The target is a VOC family protein from Alphaproteobacteria: MLGVALLKVPVTDIDHAVAFYEEALGLAARFVAAEYGWAQLDGASVAIALYVPGRGGGDRSPGGSVDFHLSHDRLDELLSTVRRAAPDAAIHDNDDGSRSLEFTDPDGNSIKVMQRG

The starting nanobody, numbered sequentially along its chain, is: QVQLVESGGGLVQAGGSLTLSCVASGRDFSSLSMGWFRQAPGKEREFVAAIYRLSGSTNYADSVKGRFTISRDDAKNTVYLQMNSLKPEETAVYYCAADVVYVVGRGTYIGDYWGQGTQVTVSS

The predicted pose of the binder on its target:
């Protein structure tokens, strides 16, 4: 059976990005190879990797929308944690009835967390 | 509520080394992201280094990368700053901080709890 092994986010500085995702979302690095422009984060249902473009992990420039969304059971609880690191974070009630928490990381990547259920 | 007590400051020759310590109490130390900041006379307080609670990841100001090392000993509720190859411009009061976080909108680090500081003087 196929599974998703990891999802990737392009960043400019591995150590800085690891610290941000730990503080904002509670994701802790399992493995950091800053010399090689790579880190892997635990704490989500699938591993999330951070990479510096052009070093073998991927070639997308940081900034803008990432190609996946996260999900969480309780966006209101998550918002207070996210806002310590990203004060502009906000919850949106979308036209289709869904809810999402949206914020940006230090490199301008747009992160979206959908309300589960 | 967190209490932070720094020690290890003093006078050191340029090129020398110094280790700062900060003992934390009042909350579970393993739940705290810790950091060091410094303030030179007539300047704003600036970020030096941080160490995060979950991953143990570290971040450094560019001016100290490769020379300073932050570490923590959870059994002793203590965070350390090893400072090597010290320069006269690093003369400052060094502050320990807890609940340290990078704030995207500000472009800098903040902390919620602070020690009283320890003086480091680097003579040329």
């Amino acid at each position: 059976m196929l599974g998703v092994a990891l999802l990737k986010v392009p960043v400019t500085d591995i150590d800085h990005a690891v610290a941000f995702y730990e503080e904002a979302l509670g994701l802790a690095a399992r493995f950091v190879a800053a010399e090689y422009g790579w880190a892997q984060l635990d704490g989500a249902s699938v591993a999330i990797a951070l990479y510096v473009p052009g070093r073998g992990g991927g070639d997308r420039s940081p900034g803008g929308s990432v190609d996946f969304h996260l999900s969480h059971d309780r966006l209101d609880e998550l918002l207070s944690t996210v806002r310590r690191a990203a004060p502009d974070a906000a919850i949106h009630d979308n036209d289709d009835g869904s809810r999402s928490l949206e914020f940006t990381d230090p490199d301008g990547n747009s992160i979206k967390v959908m309300q589960r259920g | 509520q967190v209490q932070l007590v720094e020690s290890g400051g003093g006078l050191v020759q340029a090129g020398g080394s110094l280790t700062l310590s900060c003992v934390a109490s009042g909350r579970d130390f393993s739940s705290l992201s810790m950091g060091w900041f410094r303030q030179a006379p007539g300047k704003e307080r600036e970020f030096v280094a941080a160490i995060y609670r979950l991953s143990g990841s570290t971040n450094y100001a560019d001016s100290v990368k490769g020379r300073f090392t932050i570490s923590r000993d959870d059994a002793k509720n203590t965070v350390y700053l090893q400072m090597n190859s010290l320069k006269p411009e690093e003369t400052a009061v060094y502050y320990c901080a807890a609940d340290v976080v990078y704030v995207v909108g500000r472009g800098t680090y903040i902390g919620d709890y602070w020690g009283q500081g320890t003086q480091v003087t680097v003579s040329s």

Every structure and binding outcome here is computed rather than measured.

Round one tries Asn59Asp in the binder's CDR2. One would expect this variant to bind the target more weakly than the parent sequence, meaning the best design so far. The mutation turns a neutral amide into a negative charge, but neither version docks reliably, so no contact explains the loss.

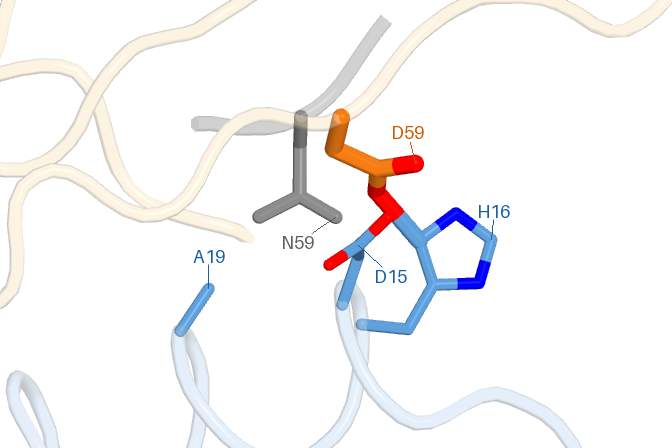
Asn59Asp, with the old side chain in gray, the new one in orange, and target residues Asp15, His16 and Ala19 in blue. Only one of the repeated predictions is pictured each time, with dashes for its possible hydrogen bonds; the text goes by what most predictions agree on, which may be fewer bonds.

Under Leu54Arg, also in CDR2, predicted affinity for the target goes down. A hydrophobic side chain becomes long and positively charged, and the binder's placement stays too uncertain to say why that hurts.

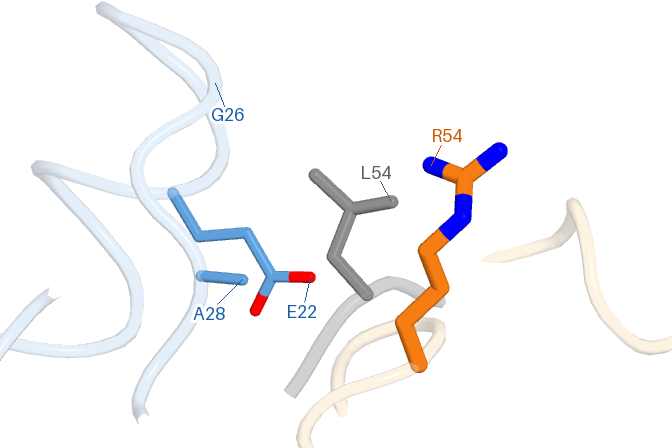
Leu54Arg, with target residues Glu22, Gly26 and Ala28.

Tyr102His in CDR3 produces looser predicted binding than the parent sequence. Histidine offers a smaller, more polar ring, but again there is no dependable interface to interpret. The starting design remains the parent sequence.

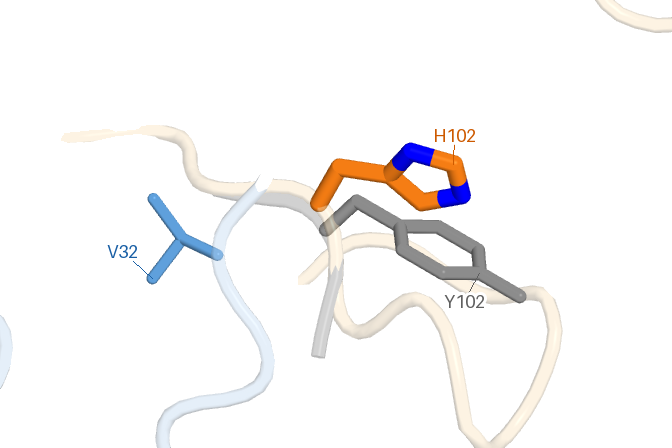
Tyr102His, with the old binder laid onto the new pose and target residue Val32 shown.

Round four makes Gly111Ala in CDR3, and the binder is now predicted to bind the target more readily. The complex settles into a defined arrangement, with the new methyl group just grazing Arg84 on a target helix. So light a contact hardly explains the gain. Alanine allows fewer backbone conformations than glycine, so it may help by steadying the loop. The mutation is carried forward.

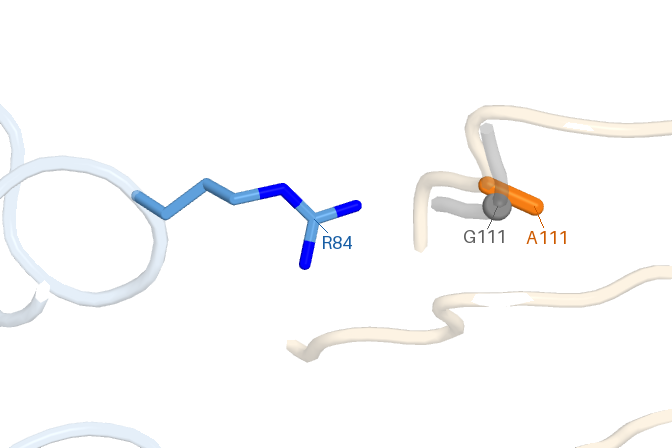
Gly111Ala, with target residue Arg84.

Next is Tyr52Leu in CDR2, which one would expect to bind more tightly than the parent sequence. The tyrosine lies against target Ala19 and Glu23, while the leucine sits on Val18, Ala19 and Glu22 of the same helix. Elsewhere, binder Ser55 now meets target Ala28, binder Asn59 reaches target Asp15, and binder Tyr102 hydrogen bonds to target His16. The cost is a hydrogen bond from binder Ser33 to target Glu23.

My reading is that leucine fits the small nonpolar patch on this helix better than a bulky ring does, letting both loops settle against the target. Leu52 joins Ala111 in the parent sequence.

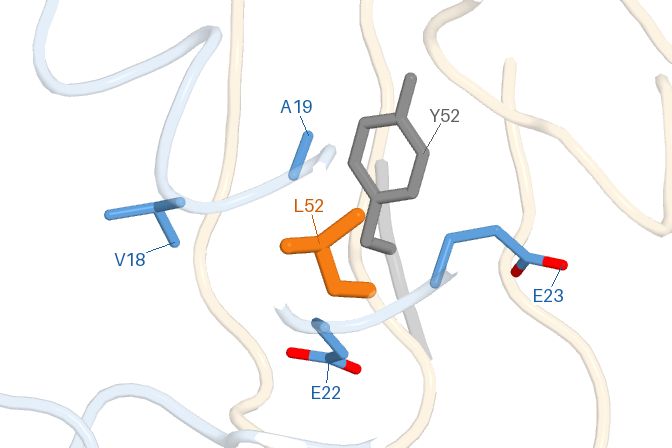
Tyr52Leu, with target residues Val18, Ala19, Glu22 and Glu23.

Under Asn59Arg, computed affinity goes down sharply. The asparagine rests against target Asp15, so a positive charge might look attractive here, yet with arginine the binder has no reliable placement. The longer side chain may simply not fit. Asn59 stays.

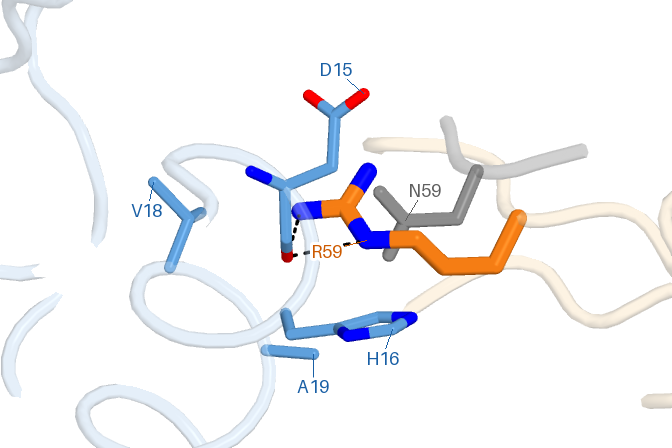
Asn59Arg, with target residues Asp15, His16, Val18 and Ala19.

Val104Thr in the binder's CDR3 produces roughly equivalent predicted binding. The valine nestles among target Phe20, Ala86, Asp105 and Pro106, and its backbone hydrogen bonds to that of target Ala85. Threonine keeps all of this except the Phe20 contact, and it also touches target Thr104 and hydrogen bonds to that residue's backbone. Binder Tyr109 picks up target His16 as well.

The two side chains have nearly the same shape, and the new polar interaction plausibly offsets the lost hydrophobic one. With no clear gain, the parent sequence keeps valine.

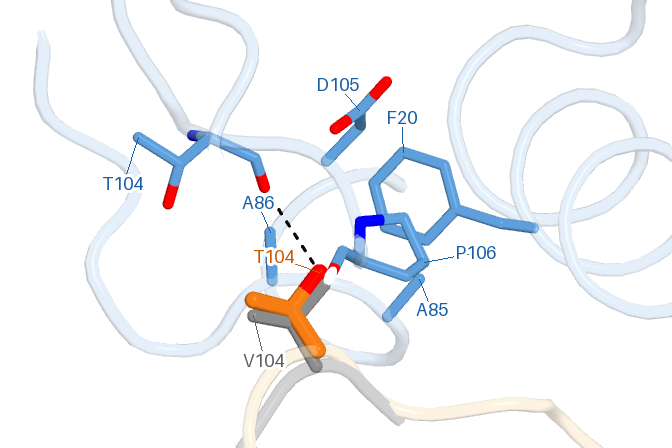
Val104Thr, with target residues Phe20, Ala85, Ala86, Thr104, Asp105 and Pro106.

Round eight makes Tyr109Val in CDR3, and the modelled binder now binds far less readily. The tyrosine leans on target Ala19, whereas the valine variant finds no convincing position on the target. A short, branched side chain probably cannot span the distance to the helix. Tyr109 is retained.

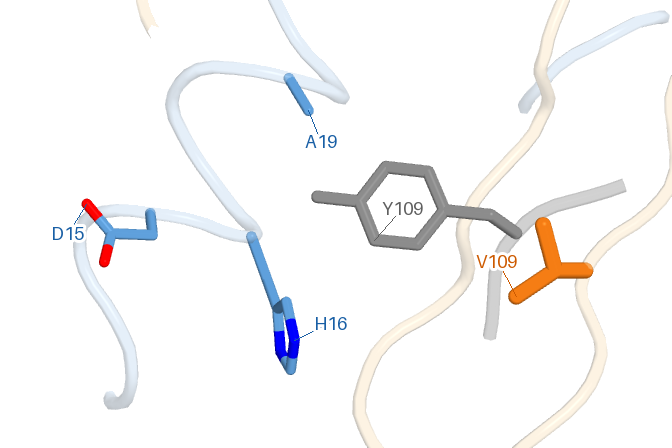
Tyr109Val laid onto the earlier design's pose, with target residues Asp15, His16 and Ala19.

One would expect the Ser55Arg variant, altered in CDR2, to bind much more weakly than the parent sequence. The serine hydrogen bonds to target Glu22 through both its backbone and its hydroxyl, while tucking against Ala28 and Ala29 on a target strand. With arginine, the docking becomes uncertain. Although arginine can pair with glutamate, this spot appears to need a small hydrogen bond donor, and serine stays.

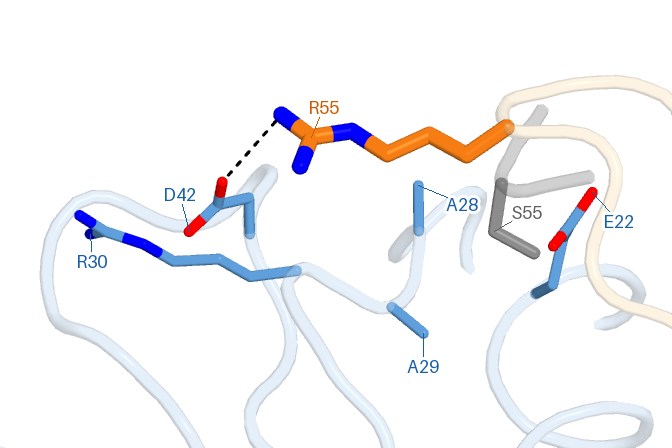
Ser55Arg, with target residues Glu22, Ala28, Ala29, Arg30 and Asp42.

Under Val104Trp, predicted affinity falls steeply. Valine's fit among target Phe20, Ala86 and Pro106 gives way to a poorly defined complex. Since the similarly sized threonine is tolerated, bulk is the likely problem: an indole could crowd the site and pull apart the backbone hydrogen bond to target Ala85. The mutation is dropped.

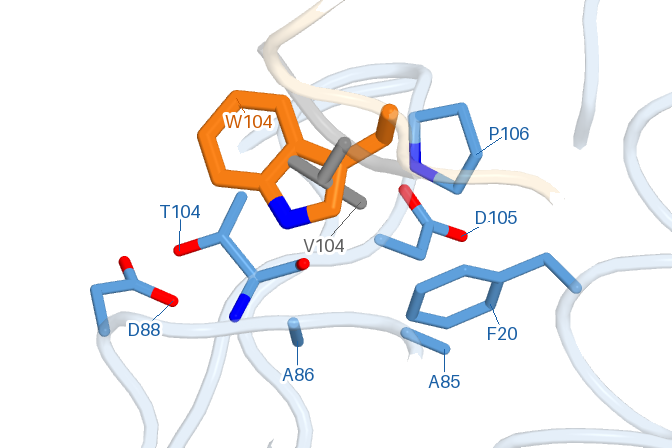
Val104Trp, with target residues including Phe20, Ala85, Ala86 and Pro106.

Leu52His produces much looser computed binding than the parent sequence. Leucine covers target Val18, Ala19 and Glu22, and the histidine variant cannot be placed with confidence. A polar ring seems a poor match for that patch, which agrees with leucine also outperforming tyrosine. Leucine remains.

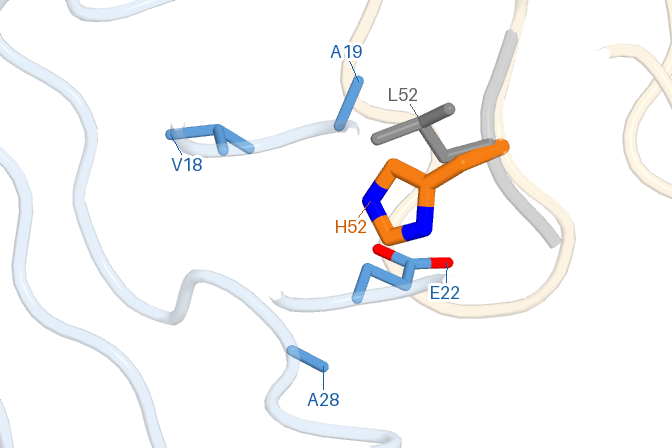
Leu52His laid onto the earlier design's pose, with target residues Val18, Ala19, Glu22 and Ala28.

Round twelve makes Tyr102Ser, and the binder is now expected to bind far less readily. The tyrosine hydrogen bonds to target His16 and presses against both His16 and Pro106. With serine, no clear binding mode emerges. Serine keeps a hydroxyl, but the ring presumably supplies both the reach and the packing surface, so Tyr102 stays.

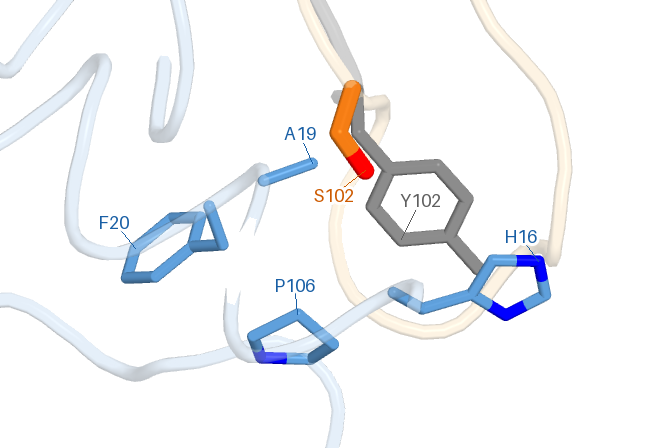
Tyr102Ser laid onto the earlier design's pose, with target residues His16, Ala19, Phe20 and Pro106.

One would expect the Leu52Ile variant to bind much more weakly than the parent sequence. Isoleucine matches leucine in size and hydrophobicity, yet the defined fit on target Val18, Ala19 and Glu22 is replaced by an unreliable one. Branching closer to the backbone may stop the side chain from lying against the helix, or may disturb CDR2. Shape seems to matter as much as greasiness here, and leucine is kept.

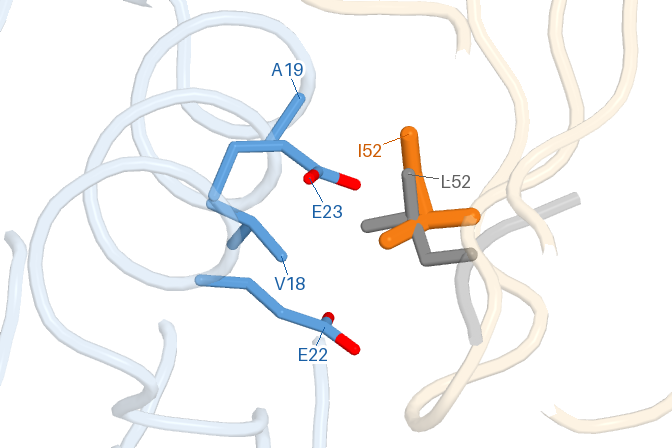
Leu52Ile, with target residues Val18, Ala19, Glu22 and Glu23.

Under Gly105Pro in the binder's CDR3, predicted affinity goes up. The glycine has no consistent partner, and the proline only brushes Asp88 in a target loop, so the more telling changes lie elsewhere. Binder Asp99 trades a backbone hydrogen bond to target Arg84 for a salt bridge with it, binder Val103 meets target Ala85, and binder Tyr109 meets target His16. Meanwhile, binder Leu54 loses touch with target Ala28, as does binder Val104 with target Asp105.

Proline restricts the backbone, so I suspect it holds CDR3 in a shape that presents its neighbours well. The mutation enters the parent sequence.

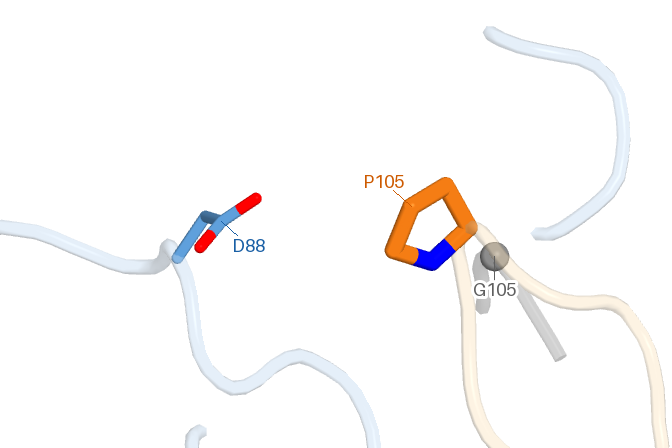
Gly105Pro, with target residue Asp88.

Asp112Ser in CDR3 produces far looser predicted binding. The aspartate only skims target Arg84, and the serine makes no lasting contact with the target. That small difference does not account for so large a drop, though longer-range charge attraction or support for the loop's shape might. Asp112 stays.

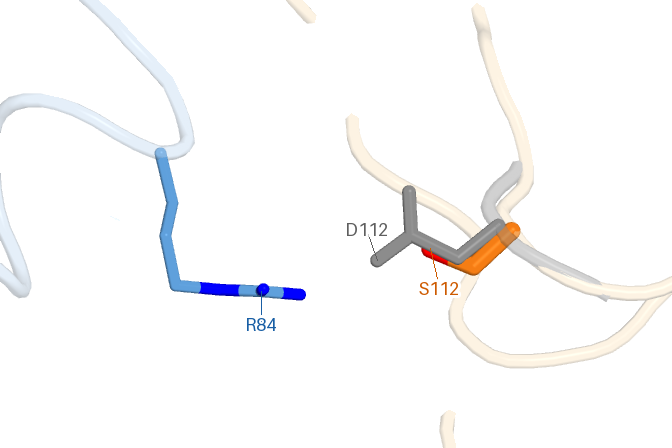
Asp112Ser, with target residue Arg84.

Round sixteen makes Thr108Gly in CDR3, and the binder is predicted to bind about as before. Neither residue engages the target consistently, although binder Leu54 regains its contact with target Ala28. The threonine side chain apparently contributes little, but removing it brings no clear benefit, so the parent sequence is unchanged.

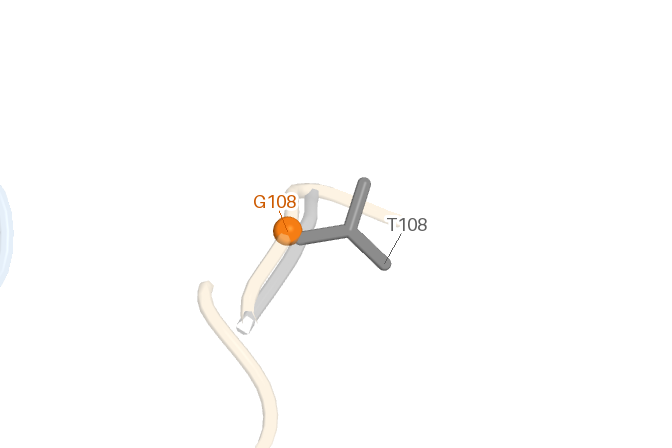
Thr108Gly, with no target residue close enough to be drawn.

One would expect the Asp99Thr variant, also in CDR3, to bind much more weakly than the parent sequence. The aspartate forms a salt bridge with target Arg84, which neutral threonine cannot do, and the variant has no well-determined position on the target. This suggests that the charge pair helps anchor the loop, and Asp99 is kept.

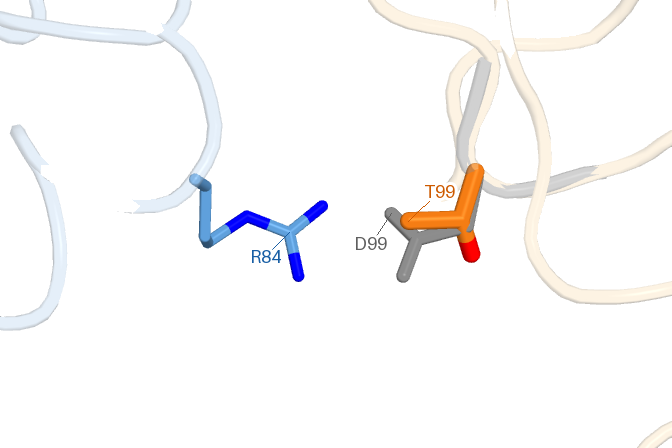
Asp99Thr laid onto the earlier design's pose, with target residue Arg84.

The best design overall carries Tyr52Leu, Gly105Pro and Gly111Ala. It has a confidently modelled interface and is predicted to bind far better than the starting nanobody.

Its sequence is: QVQLVESGGGLVQAGGSLTLSCVASGRDFSSLSMGWFRQAPGKEREFVAAILRLSGSTNYADSVKGRFTISRDDAKNTVYLQMNSLKPEETAVYYCAADVVYVVPRGTYIADYWGQGTQVTVSS

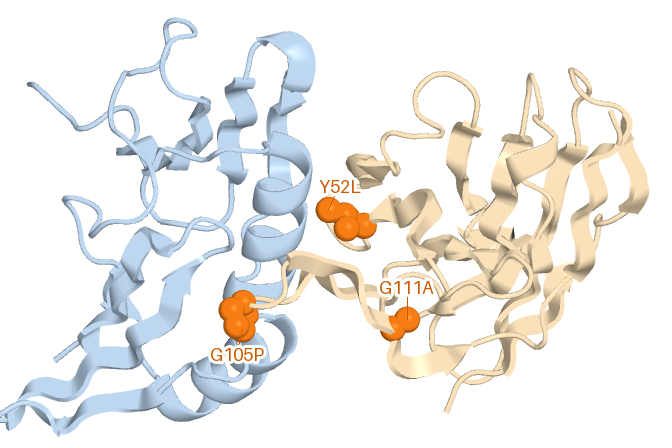
The whole final complex, with the target in pale blue, the binder in pale orange, and the side chains that differ from the start as orange spheres.

Against this target, the predictions favor a CDR2 that fits closely along the helix bearing Val18, Ala19, Glu22 and Glu23. Binder position 52 does best with leucine, ahead of tyrosine, histidine and even isoleucine. The backbones of binder Arg53, Leu54 and Ser55 all hydrogen bond to target Glu22, and Arg53 adds a salt bridge to target Glu23. Compact, neutral polar residues are preferred at binder positions 55 and 59, namely serine and asparagine.

In CDR3, they favor aspartate at 99 to pair with target Arg84, and tyrosines at 102 and 109 against target His16. Binder Val101 and Val103 cover target Ala85, though neither is varied here. Binder position 104 wants a small branched residue, valine or threonine, with its backbone bonded to target Ala85. Proline at 105, alanine at 111 and aspartate at 112 are favored in the binder despite little direct contact, possibly because they shape the loop.

The changes the predictions argue against are arginine at binder position 55 or 59 despite the nearby acidic residues, bulk at 104, short replacements for the two tyrosines, and loss of the negative charge at 99 or 112.